Engineer: The target is a DUF732 domain-containing protein from Geodermatophilaceae: MAACGGEADEEAVQTAPAAEPAEPTEPYDVYLEEMDSAGLTPEVKPDEAVSVAGNTCDNTLPEMREFLTTMQTLYTGTEYDHFLEGRAYFIDAYCPNIRVVYDAATEAVAGVIVPPAGS

The starting binder is a nanobody: QVQLVESGGGSVQAGGSLRLSCAASGSTSSLKIMGWFRQAPGKEREGVAALFKEWGLTYYANSVKGRFTVSLDNAKNTVYLQMNSLKPEDTALYYCAANRTNNWNKDGGGGIDYWGQGTQVTVSA

Here is the predicted structure of the unmutated complex.
């Protein structure tokens, strides 16, 4: 109350709250923040992220479609949707210019009828 | 050419743990997926867990999620399966498998390039 108005006007050094940390600038920290905000568990580990990005960011549309086709056979329903969302956050953090390729691949694969379980 | 050699199988009581290892040798830099299948008597071979190296992704069958963990030691080209909270239903011959593409058919393993000879895991009640 009183102390906040006098001496720390630009020094919002109310370190105690720490409610407003600086926005992350490292790609992995950006990825973590997006995953956490969405309630998702990161699948890419910090010590693997640069290598994974190198592979992912160089993917062509056919390569992405092949990978996503396999993932559709492994994940179903909300699991697949959550997987797609988490990958989008990773791509946005590391190579956002590929996001349009990724979105095209997810749309192309979504148009393929995946057989219903048990049918 | 790639050779896969499993080890670490054995017998344990329900609730116990085992750790399987699969050492890969040969032209291992070509492998994109490494993982584990199992086949219980009278059942079809099923995918248990897989690690997609290029995408940093691990897959687990629903029946083992939360109990099994797959991991890779790149320096040793060795994939591990840590199996906790084992149940009699986990009794099976466990195979290491590896593929040069990102294709992984969890129902039977069709199209997978390399297989180990298998290691038995037996979980008694």
């Amino acid at each position: 109350m009183a102390a906040c108005g006098g001496e720390a006007d630009e020094e919002a050094v109310q370190t105690a709250p720490a409610a407003e940390p600086a926005e992350p600038t490292e790609p992995y920290d950006v990825y973590l923040e997006e995953m956490d905000s969405a309630g998702l568990t990161p699948e890419v580990k910090p010590d693997e992220a640069v290598s994974v990005a190198g592979n992912t960011c160089d993917n062509t549309l056919p390569e992405m479609r092949e990978f996503l086709t396999t993932m559709q056979t492994l994940y179903t329903g909300t699991e697949y949707d959550h997987f797609l969302e988490g990958r989008a956050y990773f791509i946005d953090a590391y190579c956002p210019n590929i996001r349009v390729v990724y979105d095209a691949a997810t749309e192309a694969v979504a148009g393929v009828i995946v057989p219903p379980a048990g049918s | 050419q790639v050779q896969l050699v499993e080890s670490g199988g054995g017998s344990v009581q329900a609730g116990g743990s085992l750790r399987l290892s699969c050492a890969a040798s040969g032209s291992t830099s070509s492998l994109k997926i490494m993982g584990w299948f199992r086949q219980a008597p009278g059942k079809e071979r099923e995918g248990v867990a897989a690690l997609f190296k290029e995408w940093g992704l691990t897959y687990y069958a629903n029946s083992v999620k939360g109990r099994f963990t797959v991991s890779l030691d790149n320096a040793k080209n060795t994939v591990y399966l840590q199996m906790n909270s084992l149940k009699p239903e986990d009794t099976a011959l466990y195979y290491c498998a590896a593929n040069r593409t990102n294709n992984w058919n969890k129902d039977g393993g069709g199209g997978i390039d390399y297989w180990g000879q298998g290691t038995q895991v037996t979980v008694s009640a």

Where do they meet?

Analyst: All structures and outcomes here are model predictions rather than experimental findings. Numbering runs sequentially along each chain, without an antibody scheme.

The site is mostly helical. The binder's CDR2 residues Phe52, Trp55, Leu57 and Tyr59 cover a hydrophobic patch that includes target Phe67, Met71, Leu74 and Phe83. Polar target residues Asn55, Thr56 and Asn59 lie alongside, and CDR3 hydrogen-bonds to target Thr70.

Engineer: The first round is G56R in CDR2, where glycine grazes target Glu43, Val44, Glu48, Val52 and Arg87. What is expected relative to the start?

Analyst: Binding is likely impaired, so the start remains the working design. No reliable pose emerges; arginine may simply lack room.

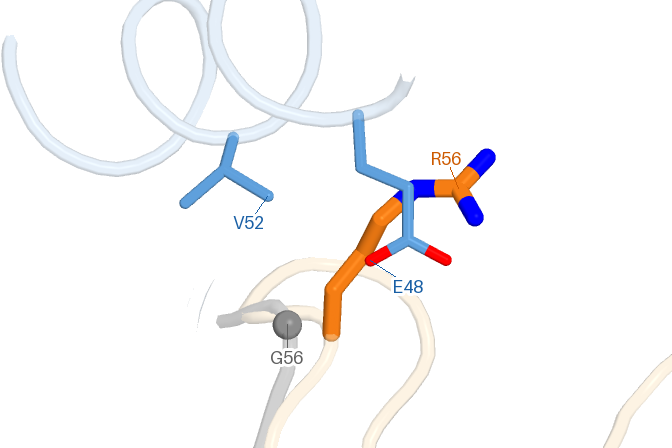
G56R overlaid on the earlier pose near target Glu48 and Val52, with the old side chain gray, the new one orange and target residues blue. Throughout, dashed lines are the polar contacts of just the one model drawn; the text follows the consensus of the predictions, so the two can differ.

Engineer: Binder Leu57 rests against target Phe67, Met71 and Phe83. Does L57I outperform the working design?

Analyst: No, they are predicted to perform alike, and leucine stays. Isoleucine trades target Met71 for Arg87, while binder Trp55 loses target Asn59. Rearranging the same hydrophobic bulk seems to add little.

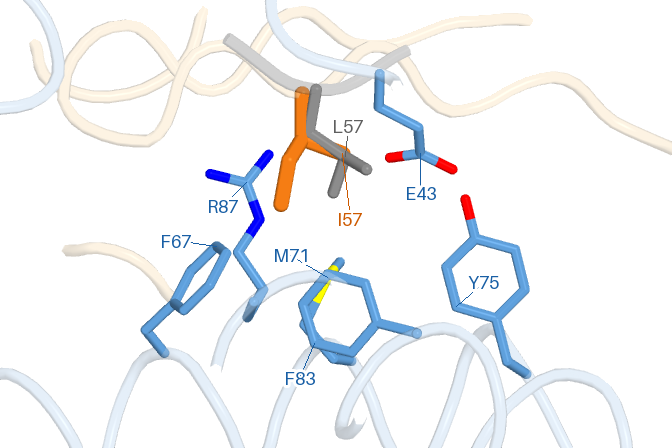
L57I with target Phe67, Met71, Phe83 and Arg87.

Engineer: In CDR3, Asn103 hydrogen-bonds to target Thr70. Characterise the outcome of N103Y.

Analyst: Predicted binding is unchanged, so it is not kept. Tyrosine gives up that bond and meets target Pro116, perhaps an even exchange. Binder Trp55 again loses target Asn59.

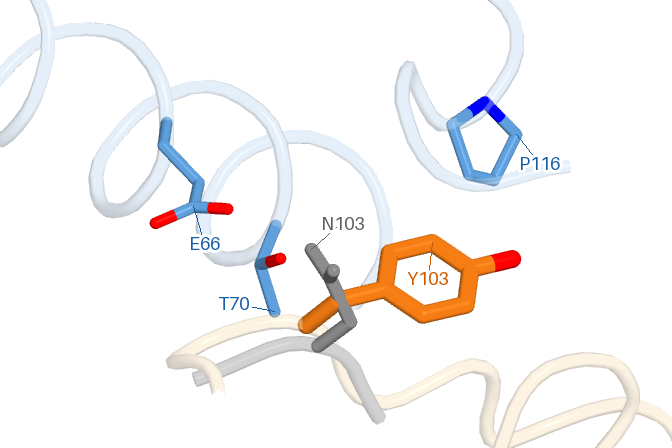
N103Y with target Glu66, Thr70 and Pro116.

Engineer: Glu54 in CDR2 lies against target Asn55. Evaluate E54R: better binder, worse or equivalent?

Analyst: A far worse binder by prediction, and it is dropped. There is no dependable pose to explain why, though the long, positive side chain may fit this polar edge poorly.

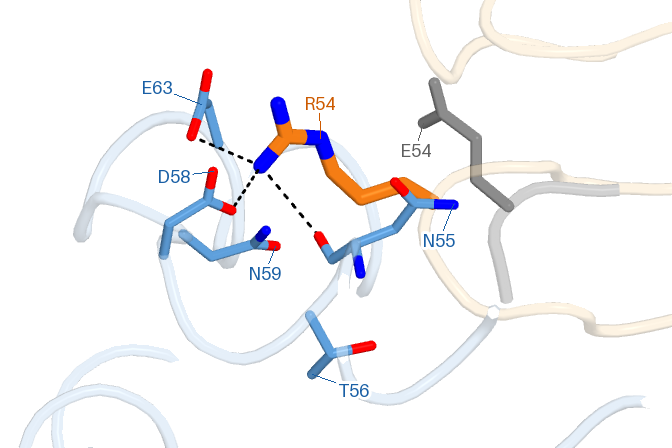
E54R with target Asn55, Thr56, Asp58, Asn59 and Glu63.

Engineer: Binder Trp55 contacts target Thr56, Asn59, Met64, Phe67 and Arg87. Is the W55M version a better binder?

Analyst: No, they are computed to be on par, and tryptophan stays. Methionine keeps only the packing with target Phe67 and a backbone hydrogen bond to Arg87, which may be the contacts that matter most here.

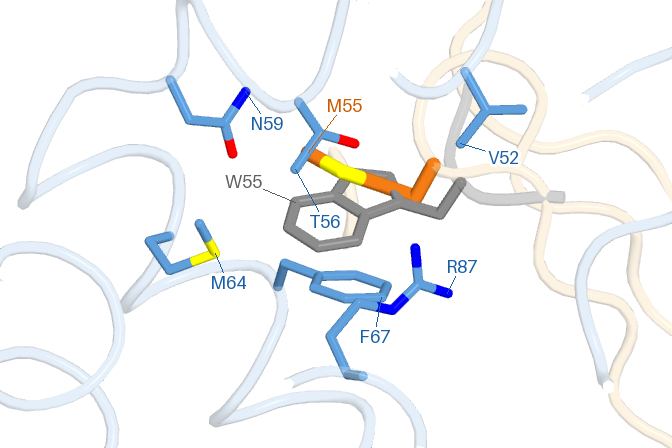
W55M with target Thr56, Asn59, Met64, Phe67 and Arg87.

Engineer: Back to binder Leu57, on target Phe67, Met71 and Phe83. Is binding diminished by L57M?

Analyst: No, modelled binding is undiminished, but no better, so leucine remains. Methionine holds target Met71 and reaches Tyr75 but leaves Phe67 and Phe83, apparently shifting coverage without extending it.

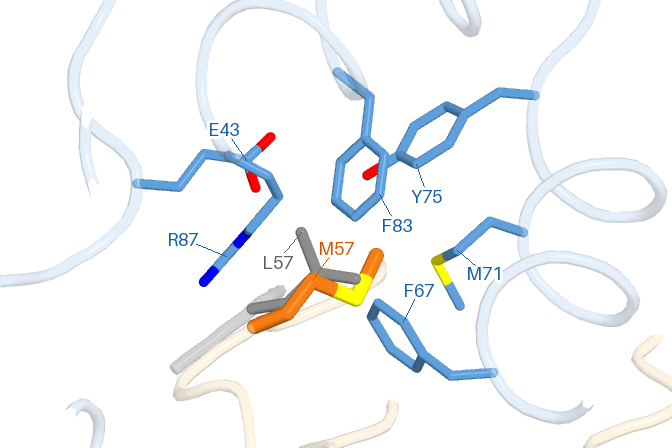
L57M with target Phe67, Met71, Tyr75 and Phe83.

Engineer: N103L replaces the binder asparagine that bonds to target Thr70. Report the expected outcome.

Analyst: Likely comparable to the working design, which stands. Leucine only brushes target Glu66 and Thr70. A salt bridge appears between CDR1's Lys32 and target Glu63, possibly offsetting the lost bond.

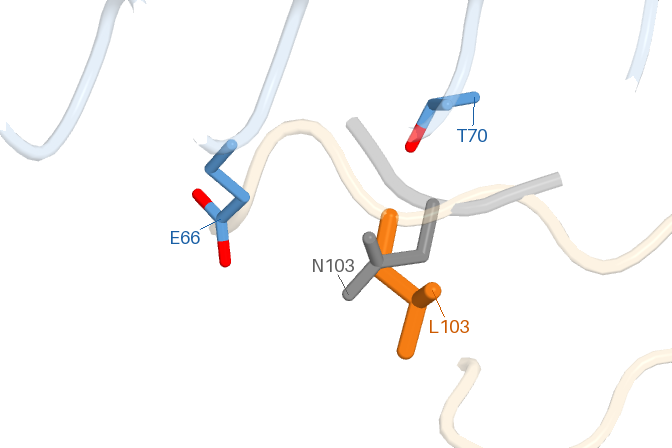
N103L with target Glu66 and Thr70.

Engineer: E54M removes the binder's charge beside target Asn55. Does it outperform the working design?

Analyst: No, the predictions are alike, so glutamate stays. Methionine still meets target Asn55 and adds a backbone hydrogen bond to Thr56, and binder Lys32 pairs with target Glu63. The contacts don't explain why these gains bring no benefit.

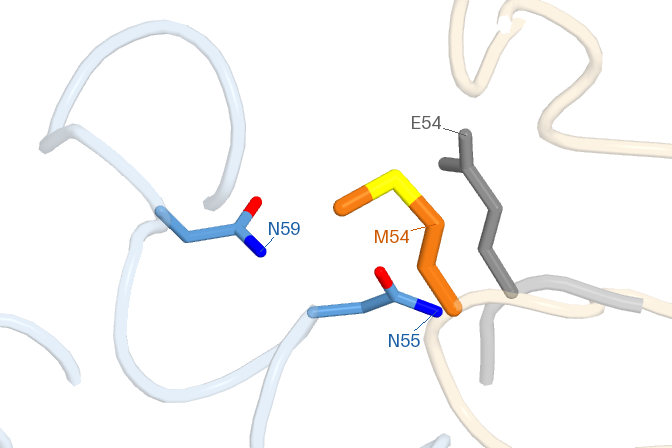
E54M with target Asn55 and Asn59.

Engineer: E54D shortens that same side chain beside target Asn55. How would you characterise it?

Analyst: Improved binding is predicted, and E54D enters the working design. Aspartate keeps target Asn55, bonds through its backbone to Thr56, and hydrogen-bonds to Asn59. Binder Trp55 also bonds to target Asn59, though it loses its packing against Arg87. Binder Lys32 forms a salt bridge with target Glu63, whose backbone bonds to binder Asn102.

Methionine also gave a Thr56 bond and the salt bridge, so the advantage probably lies in the fuller hydrogen-bond network a short acid allows.

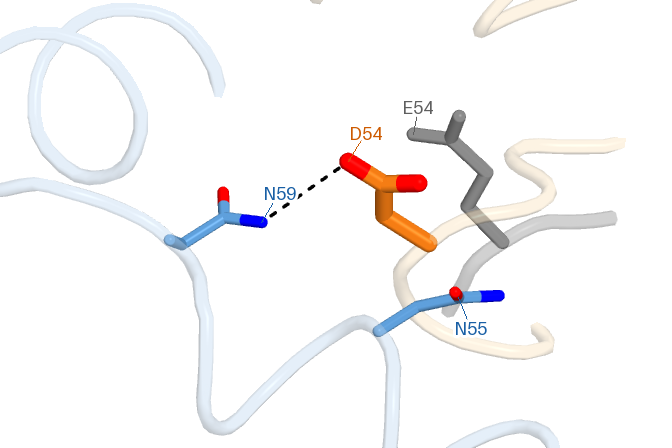
E54D with target Asn55 and Asn59.

Engineer: Binder Phe52 sits among target Phe67, Thr70, Met71 and Leu74. Is F52Y better, worse or equivalent?

Analyst: It is predicted to be a much worse binder, and is discarded. With no trustworthy pose, I can only infer that a hydroxyl is costly to bury in this largely nonpolar spot.

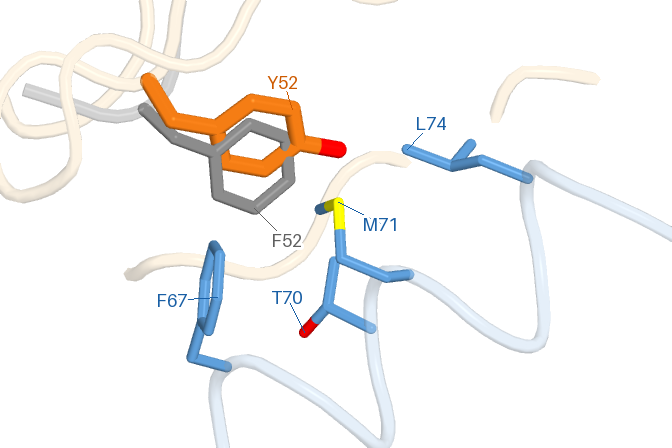
F52Y with target Phe67, Thr70, Met71 and Leu74.

Engineer: Binder Gly56 now skims target Glu43, Val52 and Arg87. Is the G56Y version a better binder?

Analyst: No, it is modelled as a far poorer one, so glycine stays. Tyrosine leans on target Glu48 and Val52, binder Lys53 gains a backbone bond to target Asn55, and binder Trp55 regains packing with target Arg87. These gains don't explain the loss; the loop may need a backbone shape that favors glycine.

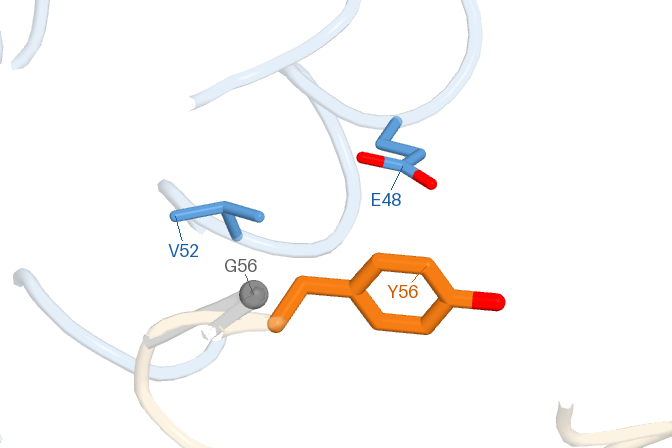
G56Y with target Glu48 and Val52.

Engineer: Lys53 in CDR2 hardly reaches target Asn55. Does K53F diminish binding?

Analyst: No, expected binding is about the same, and lysine is retained. Phenylalanine only grazes target Val52 and Asn55, suggesting that neither side chain contributes much.

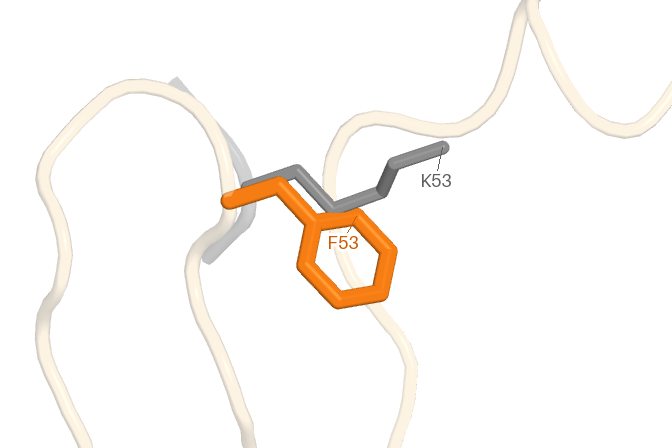
K53F, with no target residue close enough to draw.

Engineer: G56S puts a small side chain on the binder glycine near target Glu43, Val52 and Arg87. What is the expected outcome?

Analyst: Binding is likely severely impaired, and the mutation is dropped. The pose is uncertain, but a penalty even for serine points to backbone geometry or very tight space.

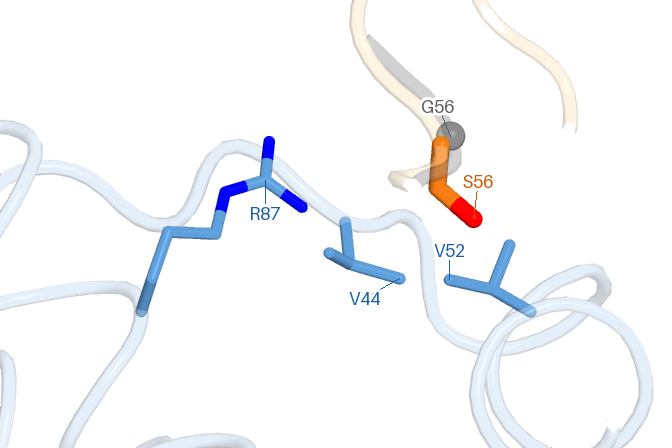
G56S overlaid on the earlier pose, with target Val44, Val52 and Arg87.

Engineer: L57F makes the binder's contact with target Phe67, Met71 and Phe83 aromatic. Does it outperform the working design?

Analyst: Yes, it is predicted to, and L57F joins E54D. The ring keeps all three partners and adds target Leu74 and Tyr75, while binder Asn102 gains a backbone bond to target Glu66. Phenylalanine seems broad enough to span a patch that leucine, isoleucine and methionine cover only partly.

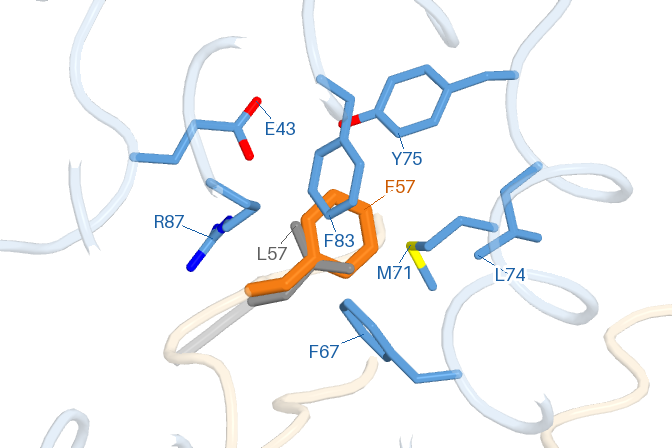
L57F with target Phe67, Met71, Leu74, Tyr75 and Phe83.

Engineer: Binder Gly56 still lightly touches target Glu43, Val52 and Arg87. Characterise G56L.

Analyst: Computed binding is greatly impaired, so glycine remains. Leucine meets target Glu48 and Val52. Binder Trp55 swaps packing with target Tyr102 for Arg87, and binder Asn102 loses a bond to target Asn59. A side chain here plausibly distorts the loop and its neighbours.

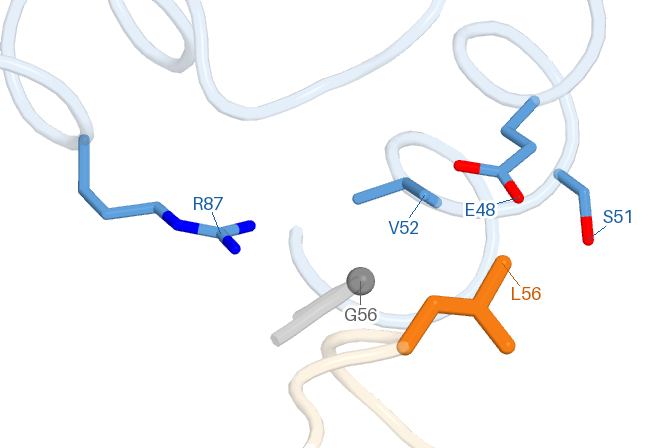
G56L with target Glu48, Ser51, Val52 and Arg87.

Engineer: Binder Phe52 now contacts target Phe67, Thr70 and Met71. Evaluate F52L against the working design.

Analyst: A worse binder in the prediction, so phenylalanine stays. Leucine reaches only target Phe67, and binder Lys32 loses its packing against target Glu63. The smaller side chain probably underfills the space.

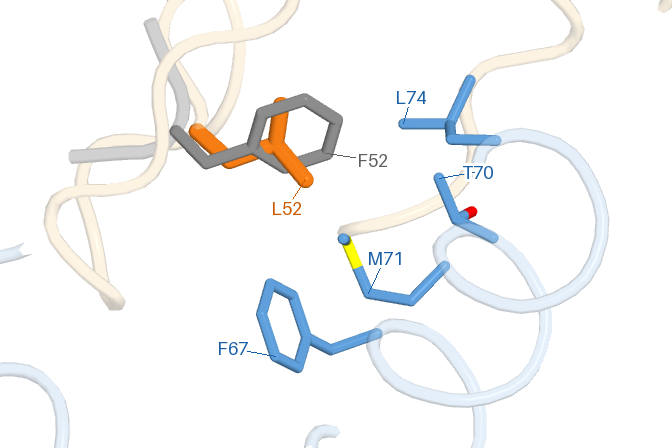
F52L with target Phe67, Thr70, Met71 and Leu74.

Engineer: By this round, binder Asn103 only brushes target Glu66 and Thr70. Does N103L make a better binder in this background?

Analyst: Yes, it is predicted to be the better binder, and it is kept. Leucine settles against target Glu66 and Thr69, presumably on their carbon portions. Earlier, the same mutation cost a hydrogen bond and made little contact. Now there is no such bond to lose and leucine packs, which may explain the difference.

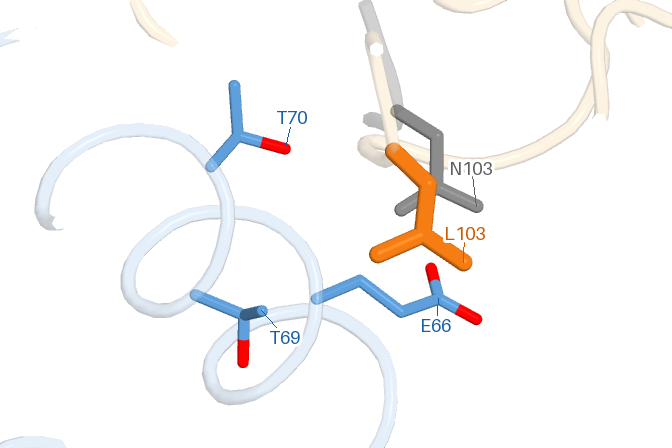
N103L with target Glu66, Thr69 and Thr70.

Engineer: Which design is best overall?

Analyst: The one carrying E54D, L57F and N103L: QVQLVESGGGSVQAGGSLRLSCAASGSTSSLKIMGWFRQAPGKEREGVAALFKDWGFTYYANSVKGRFTVSLDNAKNTVYLQMNSLKPEDTALYYCAANRTNLWNKDGGGGIDYWGQGTQVTVSA

It is predicted to bind far better than the start, and its interface is modelled with confidence.

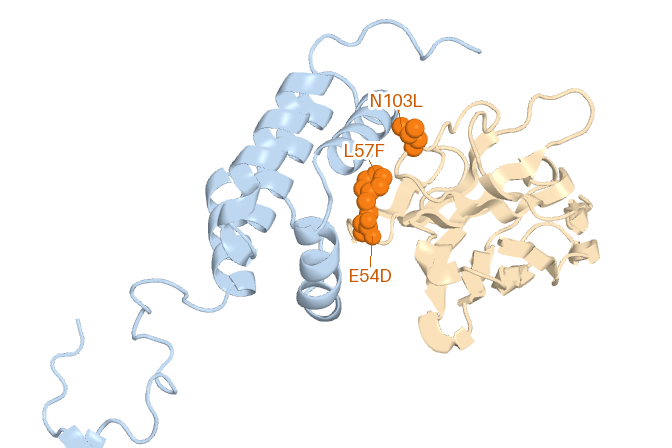
The final complex, with the target pale blue, the binder pale orange and the side chains from E54D, L57F and N103L as orange spheres.

Engineer: What does this target want from a binder?

Analyst: The predictions favor phenylalanine at binder positions 52 and 57, covering the hydrophobic patch around target Phe67 and Met71. Binder Trp55 links that patch to the polar edge, although methionine does about as well in the starting background.

At that edge, they favor a short acid at binder position 54, bonding to target Thr56 and Asn59, with binder Lys32 and Asn102 engaging target Glu63 nearby. Leucine suits binder position 103, beside target Glu66 and Thr69, once both CDR2 mutations are present.

They disfavor a hydroxyl or a smaller side chain at binder position 52, arginine at 54, and every replacement tried for Gly56, even those that add contacts.